The target was a helix-turn-helix transcriptional regulator from Parasphingorhabdus sp.

Target sequence: MDIRLKLASNTRYYRERLGLSQEAIAVKIGADRAYVSLIERGKQNMTLVRLAELADALGVDATDLIATPQKPEQD

Starting nanobody, numbered sequentially along the chain: QVQLVESGGGLVQPGGSLRLSCAASGSISSVRSNGWYRQAPGKQRELVAHINRYDKLNYADSVKGRFTISRDNAKNTVYLQMNSLKPEDTAVYYCNEVVYRRGYPDYSPRTIDASWGQGTQVTVSS

Co-folded model of the target and the binder:
């Protein structure tokens, strides 16, 4: 599985666990809404620093974002 | 595990200012992030101001330059200073806290608690 697809699934899973919109995550990391949408569609290539910022905004470790996704968030 | 109580809302004229407070109790960790959200009738809840666990501040474009988030860790209180208020700022404002925990026997920030207040109404009359 492409690592960007793992990131997409995990980002959506943890964001939804917090009850937060894509826009809320964008504000937390100082990005625009489209950036978070691209992440969750598996279309974003990002730096390690950006990955760490996203993990912090979601309240998880960066390794959680690239781990094998849990169901039902894998699609 | 953390109880949050918002205060400081009210009715204000356009161009006016309000300062919201969010008092936290029951928190056992200094490693936390805070945010102010708002929800107007018929609209989705939106994050307007955020302070992360490293004190980095971020704002929604709609409030940049007008709103300022801050916190006083000695009082376990988070503030939202709202200046140059507009009718479109009318909403219920909620504070939020995410606490980062260390996992035992090793440190892991993956265990988190997210808490919400009950909200305070801000009305900006035109």
């Amino acid at each position: 599985m492409d690592i960007r697809l793992k990131l997409a699934s995990n980002t959506r899973y943890y964001r939804e666990r917090l009850g937060l919109s894509q826009e809320a995550i964008a504000v937390k990391i100082g990005a625009d809404r489209a950036y978070v949408s691209l992440i969750e569609r598996g279309k974003q290539n990002m730096t390690l620093v950006r990955l760490a910022e996203l993990a912090d905004a979601l309240g998880v470790d960066a390794t959680d974002l690239i781990a094998t996704p849990q169901k039902p968030e894998q699609d | 595990q953390v109880q949050l109580v918002e205060s400081g809302g009210g009715l204000v004229q356009p161009g006016g200012s309000l300062r919201l407070s969010c008092a936290a109790s029951g928190s056992i960790s200094s490693v936390r992030s805070n945010g102010w959200y708002r929800q107007a009738p018929g609209k989705q809840r939106e994050l307007v101001a955020h302070i992360n666990r490293y004190d980095k501040l971020n704002y929604a474009d709609s409030v940049k330059g007008r709103f300022t988030i801050s916190r006083d860790n000695a009082k376990n209180t988070v503030y939202l200073q709202m200046n140059s208020l507009k009718p479109e700022d009318t909403a219920v404002y909620y504070c939020n806290e995410v606490v980062y925990r260390r996992g035992y026997p090793d440190y892991s920030p993956r265990t988190i608690d997210a808490s919400w207040g009950q909200g305070t109404q801000v009305t900006v009359s035109s």

All structures and effects of substitutions here were computed predictions, not measurements.

Step 1 tried R53Q+Y54F+N58Y+Y100N. The binder's Arg53 had a salt bridge to target Asp56, which Tyr54 grazed, while its Asn58 and Tyr100 hydrogen-bonded to the target backbone at Lys28 and Asp56, respectively. Predicted binding after these substitutions was sharply reduced. The variant could not be placed reliably, plausibly because several polar contacts were disturbed at once, and the start remained the running best.

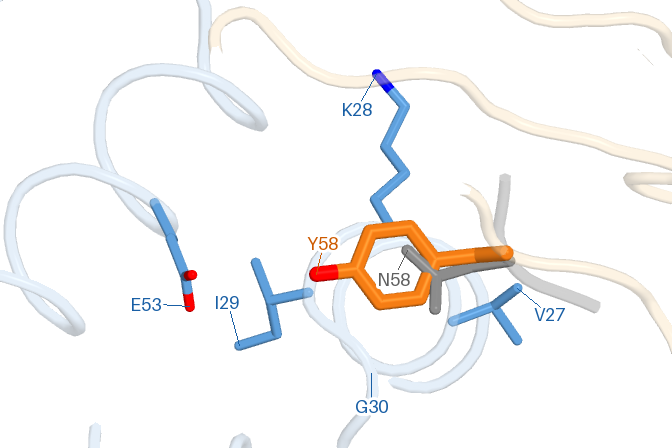
N58Y beside target Val27, Lys28, Ile29, Gly30 and Glu53, with the old side chain gray, the new one orange and target residues blue. Each close-up shows one of several predicted models, with close polar atoms joined by dashes; a bond that most other predictions lack is treated as absent in the text.

Step 2 tried R53V alone, replacing the arginine that lay against target Asp56 and paired with its charge. With R53V, the modelled affinity fell steeply, and no dependable binding mode emerged. Valine is short and uncharged, so losing the salt bridge was a likely cause.

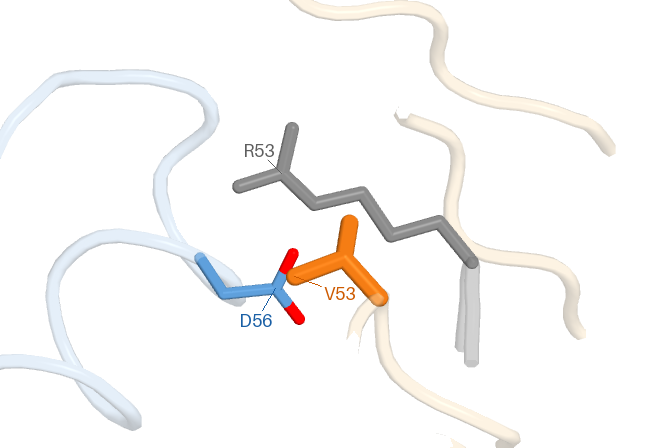
R53V beside target Asp56.

Step 3 was N52D+Y54G+P109L+R110N. All four binder residues made only glancing contacts: Asn52 and Tyr54 with target Asp56, Pro109 with target Val60, and Arg110 with target Arg17 and Asp64. The predicted effect was much weaker binding. The complex became uncertain, which such light contacts hardly explained, although a new carboxylate near target Asp56 may have been repelled.

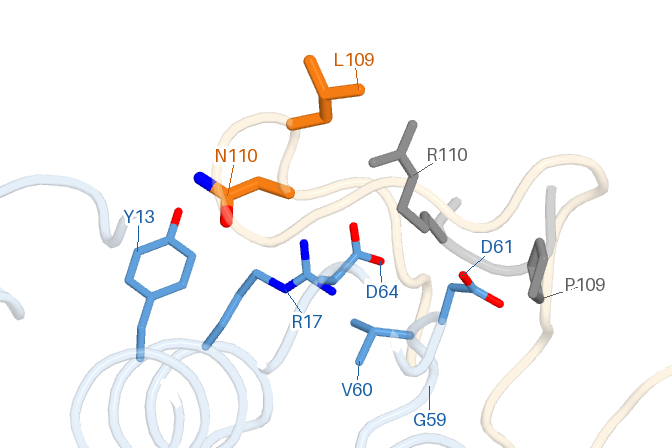
R110N+P109L laid onto the earlier pose, near target Arg17, Val60 and Asp64.

Step 4 combined N52H+Y59I+V98Q+Y100H. The binder's Asn52, Tyr59 and Val98 brushed target Asp56, Val27 and Lys28, respectively, while its Tyr100 bonded to the backbone of target Asp56 and rested on Gly59. Had this set gone ahead, the running best would have been the better binder by far, according to the prediction. There was no trustworthy placement to interpret, and no single substitution could be blamed.

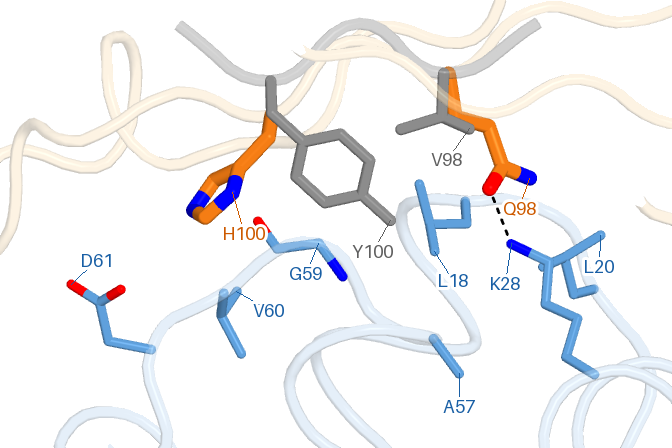
Y100H+V98Q among target Leu18, Lys28, Ala57 and Gly59.

Step 5 tried N58D, at the binder asparagine that hydrogen-bonded to the backbone of target Lys28. Per the model, N58D lowered affinity greatly, leaving the binder without a convincing position. Aspartate has nearly the same shape as asparagine but lacks the amide NH2, so the site probably needed a hydrogen-bond donor, tolerated negative charge poorly, or both.

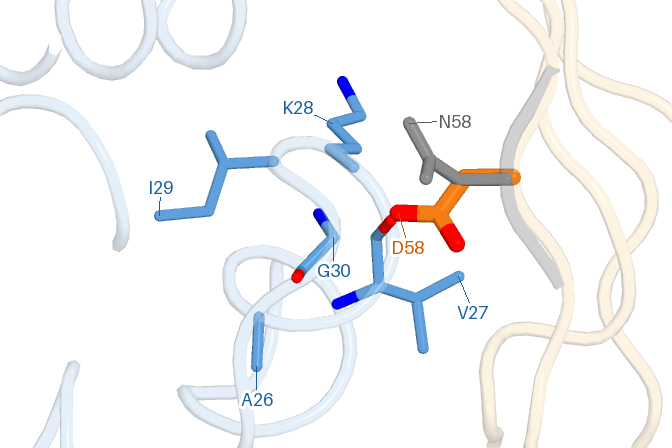
N58D laid onto the earlier pose, beside target Val27, Lys28 and Gly30.

Step 6 was R53Y+Y54L+N58I+V98S. It replaced the binder's salt-bridge partner for target Asp56 and its hydrogen-bond partner for the target Lys28 backbone, plus two residues that skimmed those same sites. The set appeared highly detrimental to predicted binding. No reliable complex resulted, consistent with the single substitutions at binder positions 53 and 58.

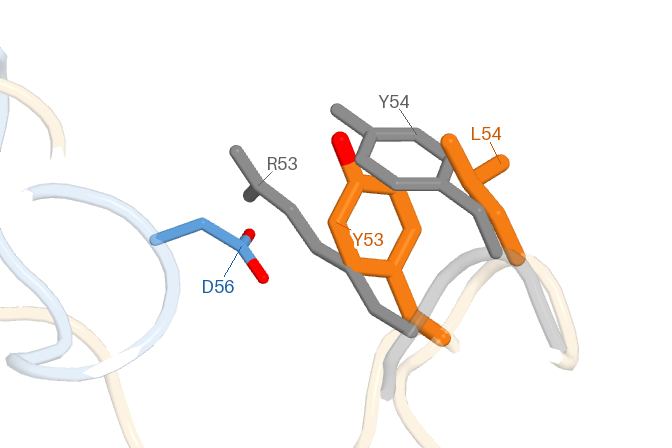
R53Y+Y54L laid onto the earlier pose, beside target Asp56.

Step 7 tried V98Q alone, in CDR3, where the valine only just reached target Lys28. Predicted binding after V98Q was improved, and the variant became the running best. The binder's Gln98 hydrogen-bonded to that lysine, suggesting that a longer, neutral polar side chain suited this spot. The same substitution had been part of step 4, where its companions evidently masked the benefit.

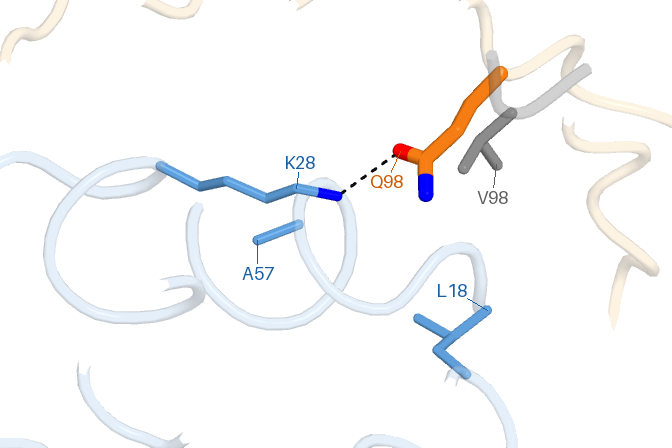
V98Q among target Leu18, Lys28 and Ala57.

Step 8 added Y100H+G103S+S108Y+A114I. The binder's Tyr100 now hydrogen-bonded to both the backbone and side chain of target Asp56 and lay against Asp56 and Gly59. Binder Ser108 grazed target Asp64, and Gly103 and Ala114 had no lasting contacts. With these substitutions, the computed affinity rose, and all four were carried forward.

The binder's His100 kept only the packing against target Gly59, but Ser103 hydrogen-bonded to target Asp61 through both backbone and side chain, and Ile114 covered target Leu18 and Leu20. Binder Tyr108 found no steady partner, while Gln98 gained contacts with target Leu18 and the Leu58 backbone. The new polar and hydrophobic contacts may have outweighed the losses, though the credit belonged to the set as a whole.

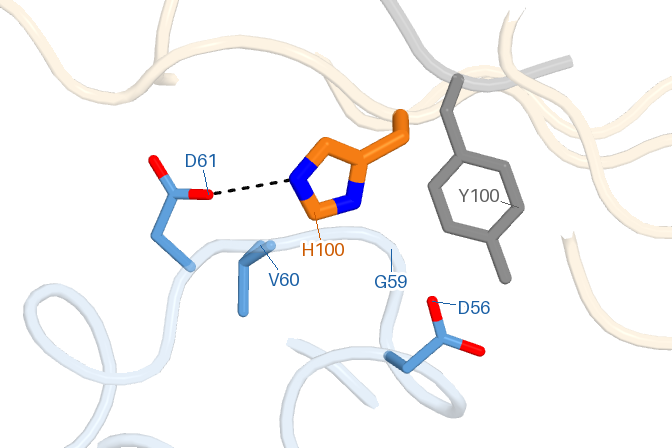
Y100H beside target Asp56, Gly59, Val60 and Asp61.

Step 9 tried I112G, removing a binder side chain that sat against target Tyr14 and Leu18. The predicted effect was stronger binding, and this became the running best.

Gly112 itself made no stable contact, but the binder shifted. Its Arg102 now lay against target Val60, Tyr108 against target Tyr14 and Asn58 against target Gly30, while its Tyr37 and Trp116 left target Leu20. Less bulk or greater backbone freedom probably let CDR3 settle differently, so the gain seemed to come through other residues.

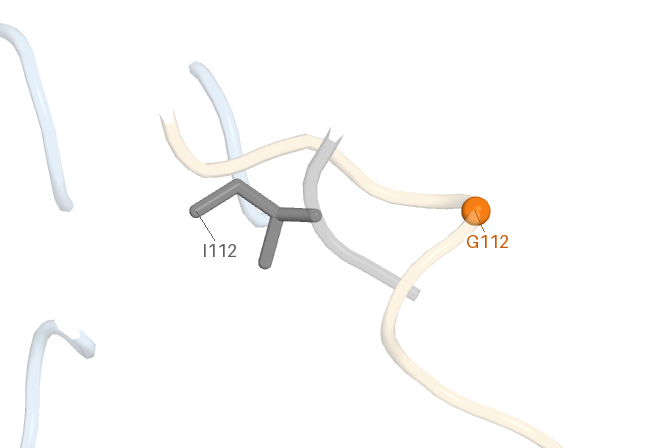
I112G, with the old binder laid onto the new pose and no target residue close enough to draw.

Step 10 was R102Y+P109W+R110K+T111I. The binder's Arg102 touched target Val60 and formed a salt bridge with Asp64, and its Pro109 nestled among target Tyr14, Leu18, Gly59 and Val60. The backbones of binder Pro109 and Thr111 hydrogen-bonded to target Arg17, which also had the binder's like-charged Arg110 nearby. Had these gone ahead, the running best was expected to remain much the better binder.

In the shifted complex, binder Tyr102 lost contact and Trp109 merely grazed target Asp64, although Ile111 lay against target Tyr14, Arg17 and Leu18. That packing apparently could not replace the salt bridge and the proline's fit.

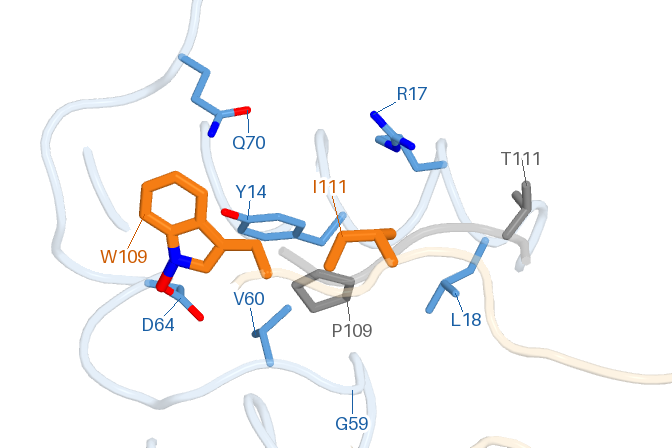
P109W+T111I near target Tyr14, Arg17, Leu18 and Asp64, with the old binder laid onto the new pose.

Step 11 tried R102L+Y108L+P109R+I114V. Besides the same binder arginine and proline, this replaced Tyr108, which rested on target Tyr14, and Ile114, which covered target Leu18 and Leu20. Per the model, the set lowered affinity substantially. The binder moved, its Leu102 and Leu108 held no contacts, and its Arg109 and Val114 scarcely reached target Arg17 and Leu18, respectively. Losing so much CDR3 packing along with the salt bridge was the likely cause.

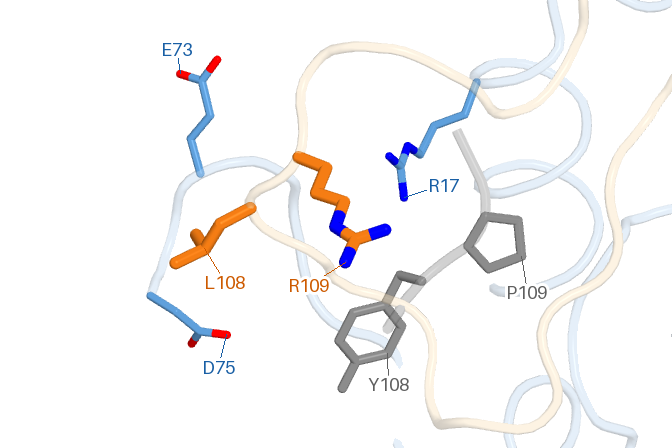
P109R+Y108L near target Arg17, Glu73 and Asp75, with the old binder laid onto the new pose.

Step 12 tried N52G, at a CDR2 residue that only brushed target Asp56. N52G appeared detrimental to predicted binding. The binder's Gly52 made no lasting contact, while its Arg53 gained packing against target Asp56. The contacts did not explain the loss, though the asparagine may have helped hold the loop's shape.

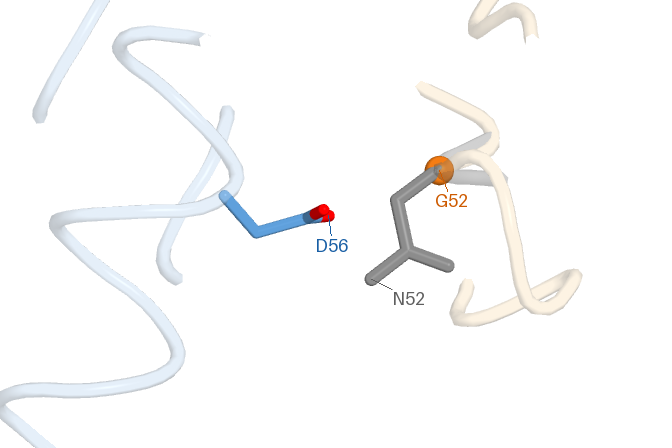
N52G beside target Asp56.

Step 13 was Q98K, replacing the glutamine that leaned on target Leu18 and hydrogen-bonded to target Lys28. Predicted binding after Q98K was greatly reduced, and the binder could no longer be positioned with confidence. Putting a positive charge beside the target's lysine probably turned an attraction into a repulsion.

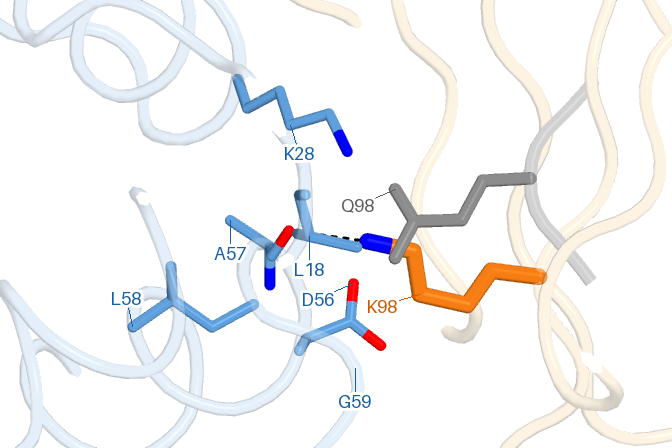
Q98K among target Leu18, Lys28, Ala57 and Leu58.

Step 14 combined Y108G+T111E+G112R+D113E. The binder's Tyr108 touched target Tyr14, and its Thr111 paired backbone to backbone with target Arg17 while resting on Leu18. Binder Gly112 had no steady partner, and Asp113 skimmed target Leu18. With these substitutions, the modelled affinity fell.

The binder shifted, and of its new residues only Arg112 even grazed the target, at Leu18. The unchanged binder Pro109 lost its contacts with target Arg17, Leu18 and Val60, suggesting that its fit depended on the surrounding loop.

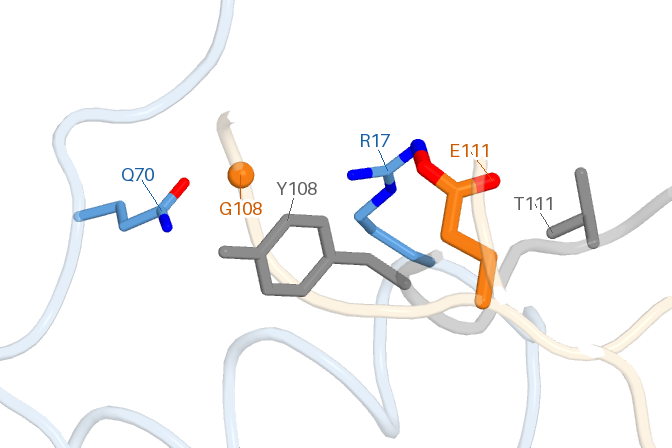
T111E+Y108G near target Arg17 and Gln70, with the old binder laid onto the new pose.

Step 15 tried H50Q+R53D+Q98L+R102V. The binder's His50 and Gln98 both engaged target Lys28, and its Arg53 and Arg102 formed salt bridges with target Asp56 and Asp64, respectively. The predicted effect was far weaker binding, with no credible arrangement of the complex. Removing both arginines and facing target Asp56 with another acid probably spoiled the charge match, although the four effects could not be separated.

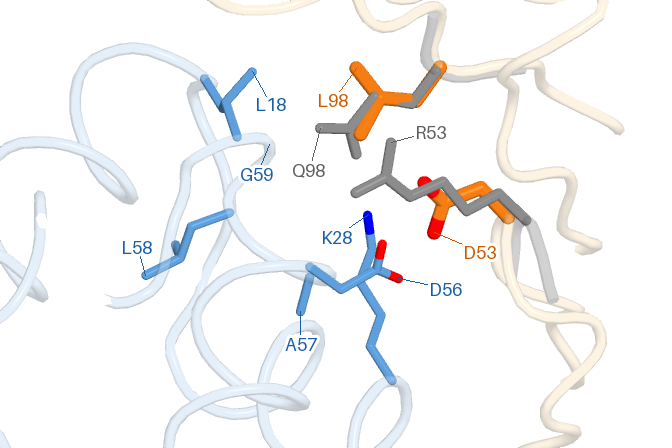
Q98L+R53D laid onto the earlier pose, near target Leu18, Lys28 and Asp56.

Step 16 tried Q98H, again at the glutamine touching target Leu18 and Lys28. Had Q98H gone ahead, the running best would have been roughly matched in predicted binding, so glutamine stayed.

The binder's His98 kept the packing against target Leu18 but lacked the hydrogen bond to Lys28. Elsewhere, binder Arg110 gained a salt bridge with target Asp64, while Arg102 and Tyr108 lost packing. Either these changes balanced out, or a largely neutral polar residue of this size mattered more than that particular hydrogen bond.

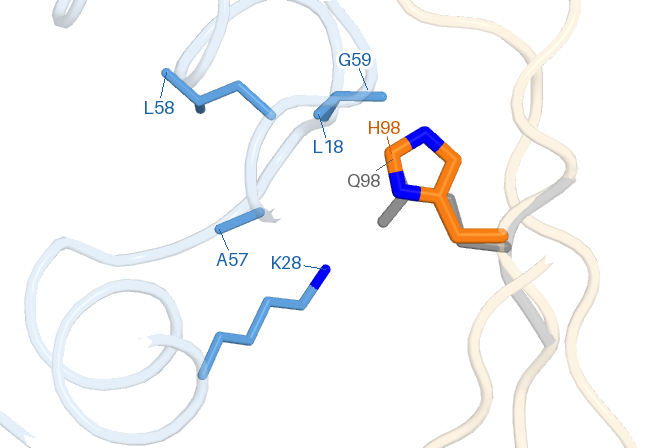
Q98H among target Leu18, Lys28, Ala57 and Gly59.

Step 17 tried P109L alone. The proline fitted against target Tyr14, Leu18, Gly59 and Val60, and its backbone hydrogen-bonded to target Arg17. Per the model, P109L lowered affinity. The leucine only brushed target Arg17, and binder Gln98 and Arg102 lost packing too. Hydrophobicity alone seemed insufficient here, with proline's compact ring and constrained backbone probably supplying the fit.

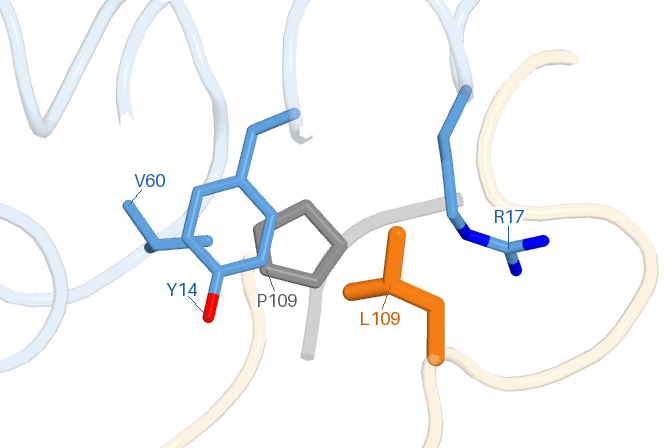
P109L near target Tyr14, Arg17 and Val60, with the old binder laid onto the new pose.

Step 18 was R53A+H100L+R110K+I114K. The binder's Arg53 and His100 both met target Asp56, its Arg110 sat near target Arg17, and its Ile114 covered target Leu18 and Leu20. The set appeared strongly detrimental to computed binding.

Binder Leu100 lay against target Asp56 and Gly59, and the backbone of binder Lys110 bonded to target Arg17. However, Ala53 hardly reached target Asp56, and Lys114 traded hydrophobic packing for a hydrogen bond to the target Leu18 backbone. The lost salt bridge and uncovered leucines plausibly outweighed the new contacts.

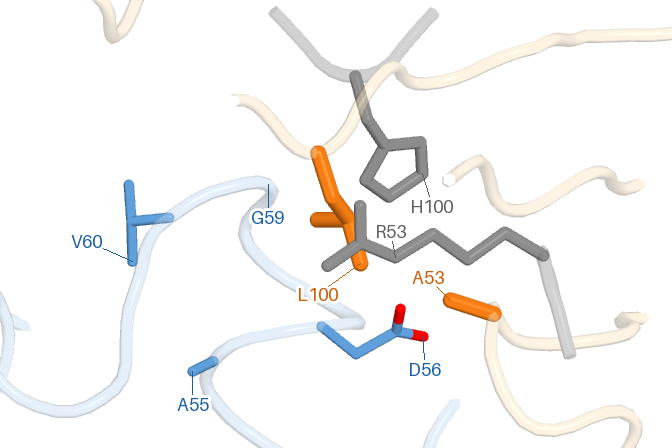
H100L+R53A beside target Ala55, Asp56, Gly59 and Val60.

Step 19 tried R53N+Y59F+P109Y+D113G. The binder's Arg53 paired with target Asp56 and its Pro109 occupied the patch around target Tyr14 and Val60, while its Tyr59 and Asp113 grazed target Val27 and Leu18, respectively. Predicted binding after these substitutions was reduced.

In a shifted complex, binder Asn53 hydrogen-bonded to target Asp56, Tyr109 had no stable contact, and Phe59 and Gly113 stayed marginal. The hydrogen bond may have partly replaced the salt bridge, while the loss of the proline's packing echoed step 17.

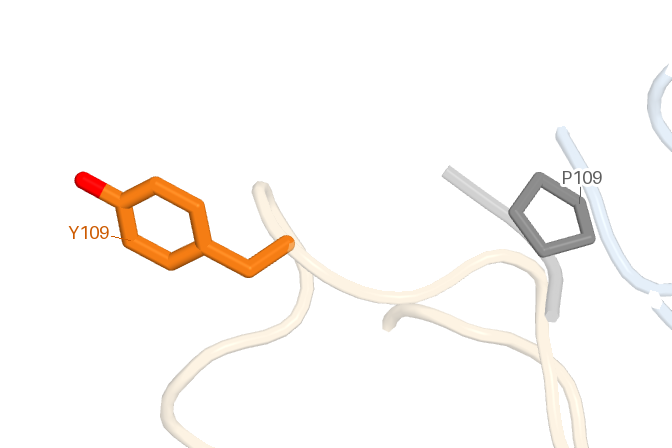
P109Y, with the old binder laid onto the new pose and no target residue close enough to draw.

The best design overall was the one from step 9, carrying V98Q+Y100H+G103S+S108Y+I112G+A114I. It was predicted to bind far better than the start, and its interface was modelled with confidence.

Final sequence: QVQLVESGGGLVQPGGSLRLSCAASGSISSVRSNGWYRQAPGKQRELVAHINRYDKLNYADSVKGRFTISRDNAKNTVYLQMNSLKPEDTAVYYCNEQVHRRSYPDYYPRTGDISWGQGTQVTVSS

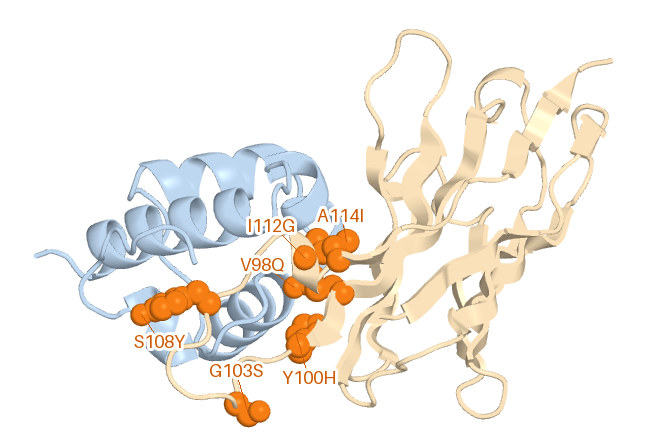
The whole final complex, with the target pale blue, the binder pale orange and side chains that differ from the start as orange spheres.

Taken together, the predictions favored positive binder residues facing the target's acids: Arg53 at target Asp56, Lys56 at target Glu53 and Arg102 at target Asp64, though only Arg53 was substituted on its own. Around target Lys28, they favored neutral polar side chains, with asparagine at binder position 58 and glutamine or histidine at 98. The binder's Leu47 and His50 supplied packing there.

On the hydrophobic surface formed by target Tyr14, Leu18, Leu20 and Val60, the favored CDR3 had proline at 109 and glycine at 112. Its Tyr108, Thr111 and Ile114 added packing, with the threonine's backbone also bonding to target Arg17, but those three were only changed in groups.

The predictions argued against a small hydrophobic residue at binder position 53, an acid at 58, a positive charge at 98 and larger side chains at 109. They also argued against treating a lightly touching residue such as the binder's Asn52 as free to remove.